Student: The target is the bacterial UPF0434 protein KJ682_01630, with this sequence: MLDPKLLEILACPACRQPVTPDEAHAWLYCRKCAVRYRVEDGIPIMLVEEAEKWDPAREQAGPGTQDREQG

The starting binder is this nanobody: QVQLQESGGGLVQAGGSLRLSCTVSGRIDYMAEVGWFRQAAGKGREFVAAMLWSVGYTYHTDSVKGRFTISKDSAKNTMYLQMNSLKPEDTAVYYCAHSDSIGARRRPEYYINWGQGTQVTVSS

Folding the sequences together gives this model.
Amino acid sequence: MLDPKLLEILACPACRQPVTPDEAHAWLYCRKCAVRYRVEDGIPIMLVEEAEKWDPAREQAGPGTQDREQG
Amino acid sequence: QVQLQESGGGLVQAGGSLRLSCTVSGRIDYMAEVGWFRQAAGKGREFVAAMLWSVGYTYHTDSVKGRFTISKDSAKNTMYLQMNSLKPEDTAVYYCAHSDSIGARRRPEYYINWGQGTQVTVSS
């Protein structure tokens, strides 16, 4: 888990906006750049070259939408 | 430009202690990382410990955890590595280095400024 004092200063290295951790503090998300940064051994890897693309709509929504019966 | 100068290396018996210093000159980004690497003869450079410069958050490689302590005197722009319970396998040239990127510890190429190194020799 990341130290709260560390989280207060973290910013996306590309756009300088605040990043948001997931619940497990394994990833730090930049919604503006649509990327995420891995946390390894309690250390955020805030390297632009190591960023992973992240699609907020796909990662959060999940594929579980089913046809609904109309009644 | 950021410049770094190490000092404090020497010869010490196993179980002994040494304190390394790294004086940093120039301006450092608030998300900068300053750290210690070491290189034993015939081996590559190995990460030892690092500090996030602005907030003093620190981390160490597992093999030195509990024995080495990294600290900073902000008034003197000097980082220290206190090395206790030294072992012969700690023998190496120790370098301090600076990166503008947090989390660079696994990627020496992200450390853009390096000191000249200081030799630490631990005899058994």
């Amino acid at each position: 888990m990341l130290d709260p004092k560390l989280l207060e200063i973290l910013a996306c290295p590309a756009c300088r906006q605040p990043v948001t951790p997931d619940e497990a503090h394994a990833w730090l998300y930049c919604r503006k750049c649509a990327v995420r940064y891995r946390v390894e051994d309690g250390i955020p890897i805030m390297l632009v070259e190591e960023a992973e693309k992240w699609d907020p709509a796909r990662e959060q929504a999940g594929p579980g939408t089913q046809d609904r019966e109309q009644g | 430009q950021v410049q770094l100068q190490e000092s404090g290396g020497g010869l010490v018996q196993a179980g002994g202690s040494l304190r390394l210093s790294c004086t940093v000159s120039g301006r450092i980004d608030y998300m900068a990382e300053v750290g210690w690497f070491r290189q034993a003869a015939g081996k590559g450079r190995e990460f030892v410990a690092a500090m996030l410069w602005s907030v003093g958050y620190t981390y160490h490689t597992d093999s030195v955890k509990g024995r080495f302590t990294i600290s900073k005197d902000s008034a003197k722009n000097t980082m220290y590595l206190q090395m206790n319970s030294l072992k012969p396998e700690d023998t190496a040239v120790y370098y301090c280095a600076h990166s503008d990127s947090i989390g660079a510890r696994r990627r020496p190429e992200y450390y853009i400024n390096w000191g000249q190194g200081t030799q630490v020799t631990v005899s058994s």

How does it sit on the target?

Tutor: All structures and binding changes here are computed predictions, not laboratory measurements. Numbering runs sequentially along each chain, without an antibody scheme.

In the binder's CDR1 loop, M31 rests against target A11 and M46. In CDR2, L52 meets target L6, V55 meets I9, Y57 meets D3 and L6, and Y59 meets I43. In CDR3, I102 lies against target P44 and M46, and Y110 against L47 and E49. Binder R106 and R107 form salt bridges with target D41 and E50, respectively.

Student: Binder I102 touches target P44 and M46 and shares a backbone hydrogen bond with M46. What does I102→L do?

Tutor: It is predicted to weaken binding, so isoleucine stays. The variant has no reliable placement on the target. Both side chains are hydrophobic and equally large, which suggests that shape matters here.

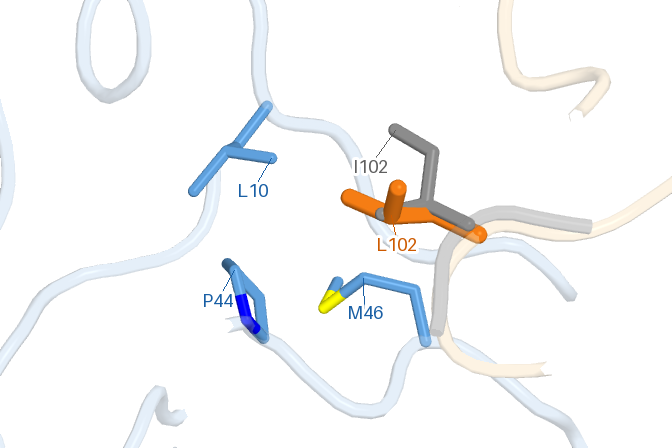
I102→L beside target L10, P44 and M46, with the old side chain gray, the new one orange and target residues blue. These views use one predicted model apiece and draw its polar contacts as dashes; a bond that most other predictions lack is treated as absent in the text.

Student: What about Y110→E, where the tyrosine lies against target L47 and E49?

Tutor: The predicted effect is negative, and the change is dropped. The pose is uncertain, but glutamate would plausibly be repelled by the target's acidic E49 and E50.

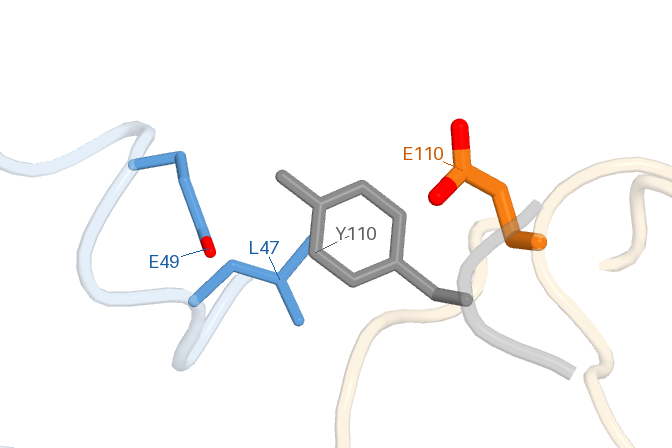
Y110→E with target L47 and E49.

Student: Binder Y30 only grazes target I9 and A11. How does Y30→S fare?

Tutor: Predicted binding is about the same, so Y30 stays. Serine still brushes I9, while binder Y57 shifts from target D3 and L6 to I43. The ring at position 30 seems to contribute little in this design.

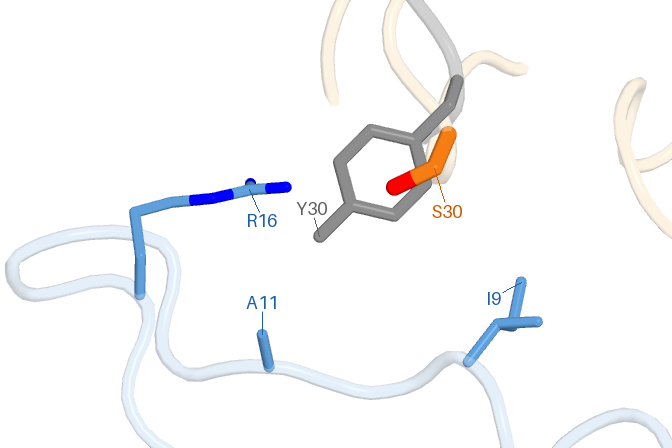
Y30→S with target I9, A11 and R16.

Student: And Y59→K, replacing a ring that rests on target I43?

Tutor: The predicted effect is neutral, and the starting design stands. Lysine finds no lasting contact, while binder S101 gains a hydrogen bond to the backbone of target M46. The loss and gain may offset each other.

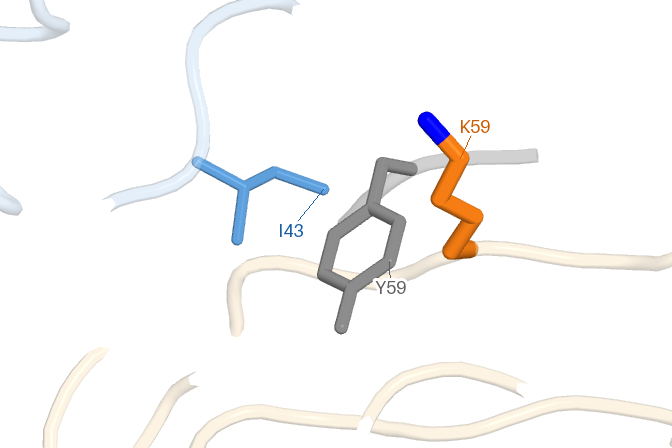
Y59→K with target I43.

Student: Binder G103 lightly touches target I43, P44, I45 and L47. What happens with G103→S?

Tutor: This change is predicted to weaken binding, so glycine remains. No dependable pose emerges. There may be little room for a side chain, or the loop may need a backbone shape that glycine adopts most easily.

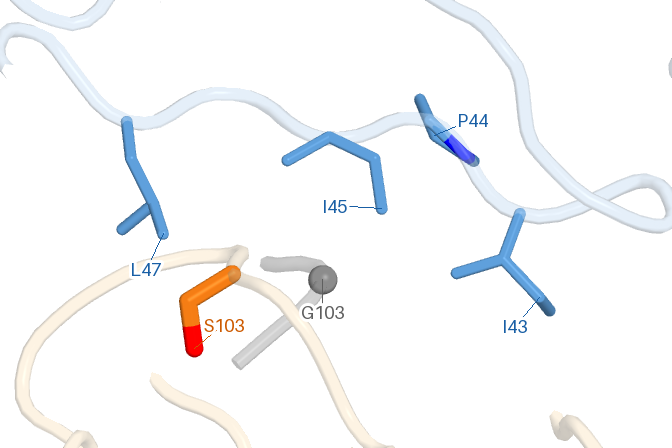
G103→S with target I43, P44, I45 and L47.

Student: Binder V55 sits against target I9. What does V55→Y do?

Tutor: It is predicted to strengthen binding, and this variant becomes the best design so far. Tyrosine lies against target D3, K5 and L6 and hydrogen-bonds to D3. Its longer reach probably lets it cover the start of that helix while offering a hydroxyl to the aspartate.

Elsewhere, binder S101 gains a hydrogen bond to the backbone of target M46. Binder Y57 leaves target D3 and L6, and I102 loses its packing against M46.

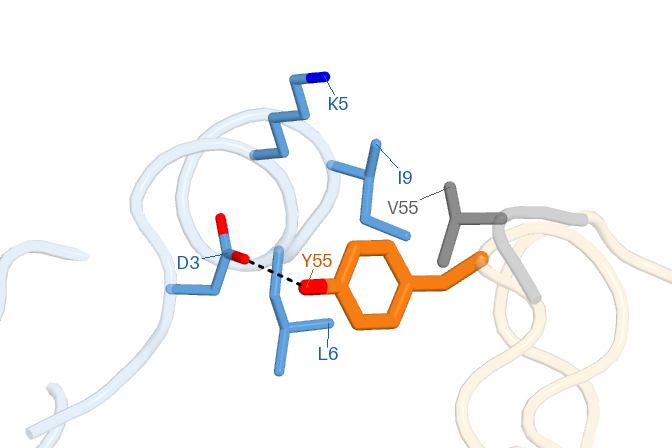
V55→Y with target D3, K5, L6 and I9.

Student: With Y55 carried forward, what about Y59→F, at the contact with target I43?

Tutor: The predicted effect is negative, so Y59 stays. There is no trustworthy pose to explain it. Only a hydroxyl is removed, yet lysine was tolerated before Y55 arrived, so we cannot conclude that the hydroxyl is always needed.

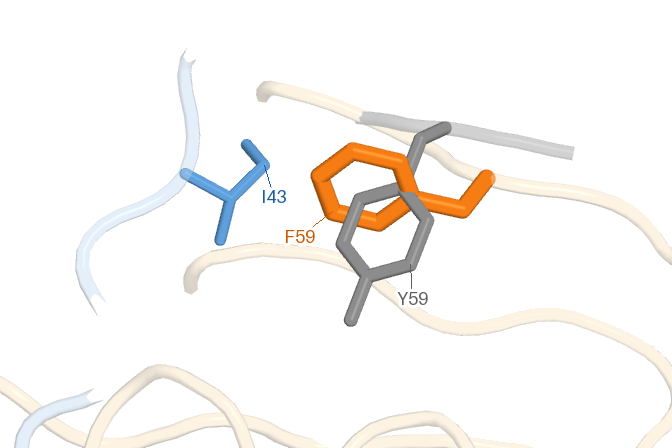
Y59→F with target I43.

Student: Binder I102 now touches target P44 and keeps its backbone bond to M46. How does I102→M fare?

Tutor: In this design it is predicted to weaken binding greatly, and it is not kept. The variant cannot be placed with confidence. Perhaps the flexible methionine steadies the loop less well than branched isoleucine does, given the surrounding residues.

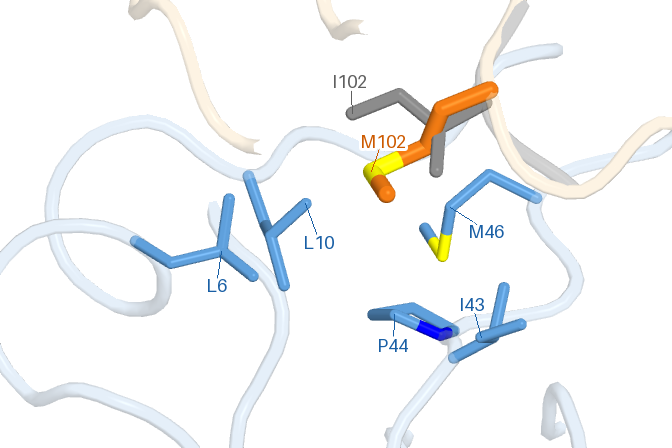
I102→M with target L6, L10, I43, P44 and M46.

Student: What about G103→F, where glycine skims the target stretch from I43 to L47?

Tutor: The predicted effect is strongly negative, so glycine stays. The pose is unresolved, but setbacks with both serine and the much larger phenylalanine suggest that the loop passes too close to the target to fit a side chain.

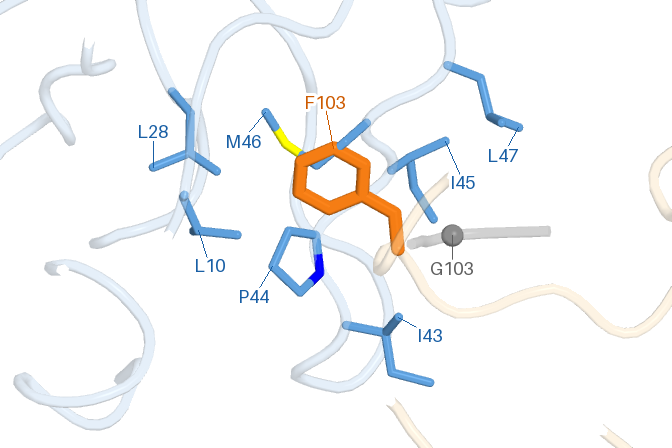
G103→F, laid onto the earlier design's pose, with target L10, L28 and I43 through L47.

Student: Binder Y55 touches target D3, K5 and L6 and hydrogen-bonds to D3. What does Y55→R do?

Tutor: Arginine is predicted to weaken binding, and tyrosine is retained. No reliable contacts can be read. Arginine could in principle pair with D3, but it would also bring positive charge near K5 and may cover L6 less well than a ring.

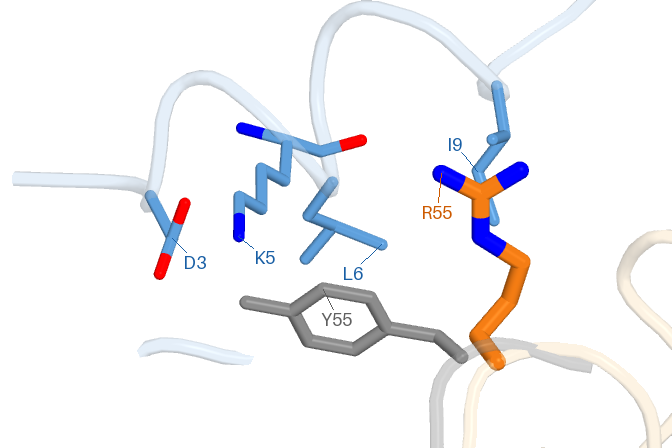
Y55→R, laid onto the earlier design's pose, with target D3, K5, L6 and I9.

Student: Binder Y110 now hydrogen-bonds to target E50, besides touching L47 and E49. And Y110→F?

Tutor: Predicted binding is essentially unchanged, so the best design so far stands. Phenylalanine keeps only the L47 contact, suggesting that tyrosine's contacts with the glutamates add little.

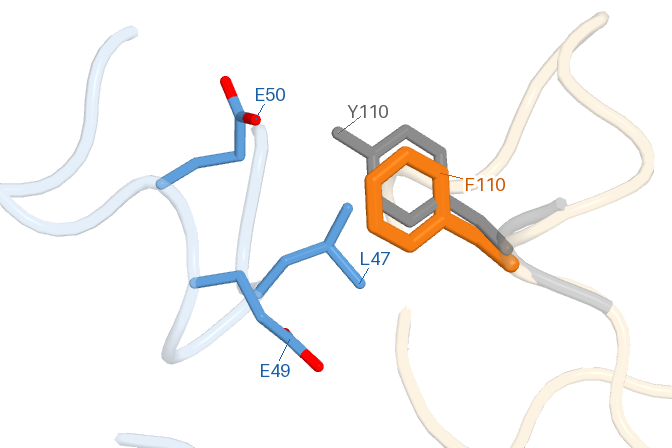
Y110→F with target L47, E49 and E50.

Student: How about Y110→K, replacing that same tyrosine beside target L47, E49 and E50?

Tutor: The predicted effect is positive, making this the best design so far. Lysine keeps the L47 contact and forms salt bridges with E49 and E50. Its hydrocarbon stem probably suits the leucine while its charged tip suits the acidic patch, which also fits glutamate's poor showing. Meanwhile, binder Y30 loses contact with target R16, and binder Y59 with target I43.

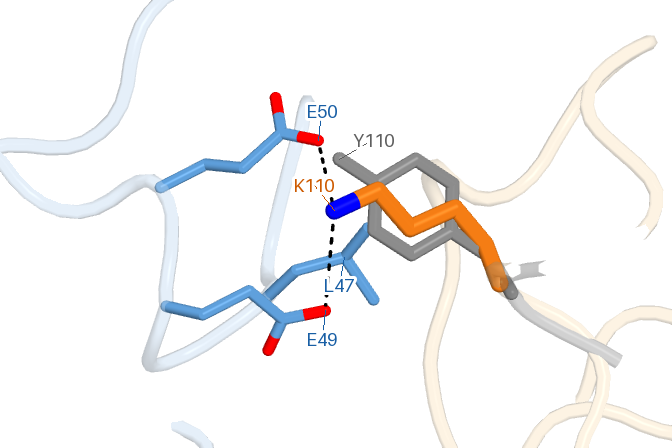
Y110→K with target L47, E49 and E50.

Student: The design now carries Y55 and K110. Binder A104 just brushes target L47, so what does A104→L do?

Tutor: It is predicted to weaken binding sharply, and alanine stays. Leucine does settle against L47, and binder Y55, Y59 and I102 gain contacts with target I9, I43 and M46, respectively. However, binder Y30 loses its packing against target I9 and its hydrogen bond to that backbone, and S101 loses its bond to the M46 backbone. The added bulk may shift the binder, trading well-placed hydrogen bonds for less useful packing.

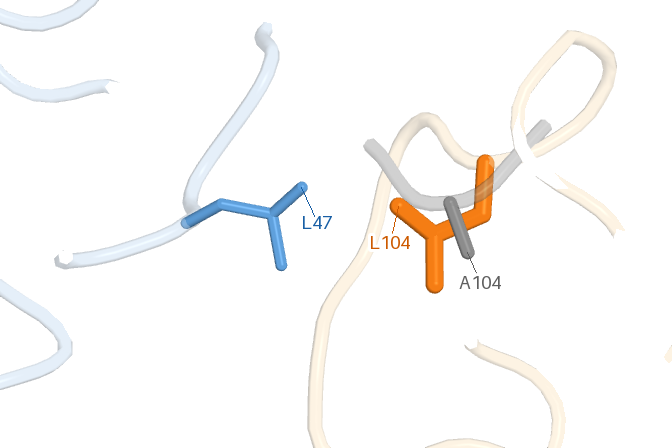
A104→L with target L47.

Student: And A104→F, at the same light contact with target L47?

Tutor: The predicted effect is strongly negative, and the change is discarded. No convincing pose emerges, but together with leucine it suggests that this position needs to stay small.

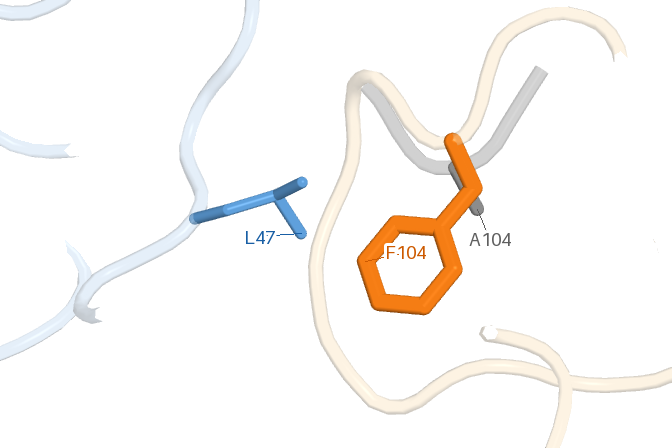
A104→F with target L47.

Student: Binder K110 lies against target L47 and pairs with E49 and E50. What happens with K110→G?

Tutor: Glycine is predicted to weaken binding greatly, so lysine remains. The placement is uncertain, but removing the side chain presumably forfeits both packing and salt bridges, and may loosen the loop.

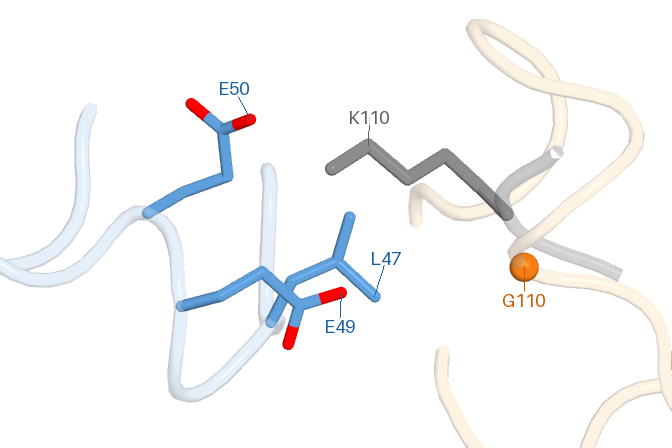
K110→G with target L47, E49 and E50.

Student: Binder I102 still touches target P44 and shares a backbone bond with M46. What does I102→M do with K110 present?

Tutor: Here it is predicted to strengthen binding, and it is kept. Methionine preserves the backbone bond and reaches target L6, L10, P44 and M46, so its flexible chain appears to fit this hydrophobic patch. Binder Y30 gains packing and a hydrogen bond with target R16, and binder Y59 returns to target I43.

The same change had a strongly negative predicted effect when the only difference was tyrosine at position 110. Perhaps lysine anchors CDR3 so that methionine can settle, though that mechanism is an inference.

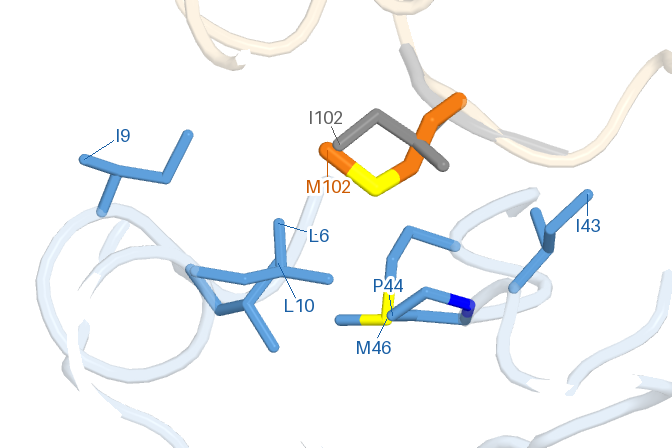
I102→M with target L6, I9, L10, I43, P44 and M46.

Student: Which design is best overall?

Tutor: The one combining V55→Y, Y110→K and I102→M, which together are predicted to strengthen binding greatly over the start. Its sequence is: QVQLQESGGGLVQAGGSLRLSCTVSGRIDYMAEVGWFRQAAGKGREFVAAMLWSYGYTYHTDSVKGRFTISKDSAKNTMYLQMNSLKPEDTAVYYCAHSDSMGARRRPEKYINWGQGTQVTVSS

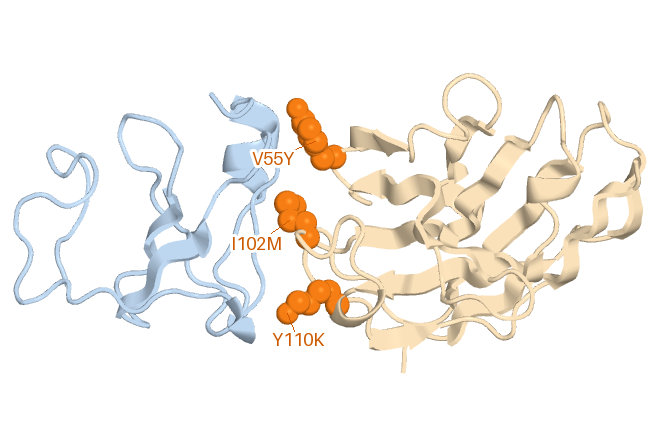
The whole final complex, with the target pale blue, the binder pale orange and the side chains that differ from the start as orange spheres.

Student: So what does this target want from a binder?

Tutor: The predictions favor hydrophobic packing bordered by complementary charges. In the confidently modelled final interface, binder M102 and M31 together cover target L6, L10, A11, P44 and M46, while binder S101 and M102 hydrogen-bond to the M46 backbone. Binder Y55 supplies a ring and hydroxyl for target D3, K5 and L6. Binder Y57 and Y59 meet target I43, and Y30 meets I9 and R16.

At binder position 110, the predictions favor lysine, which can lie along target L47 and reach E49 and E50. Binder R107, R105 and D29 also pair with target E50, D41 and R16, respectively, although no variant tests those pairs.

They favor keeping binder G103 and A104 small, and avoiding glutamate or glycine at 110. Arginine at 55, phenylalanine at 59 and leucine at 102 are also disfavored where tried. Methionine at 102 is favored with K110 but not with Y110, so those positions are best chosen together.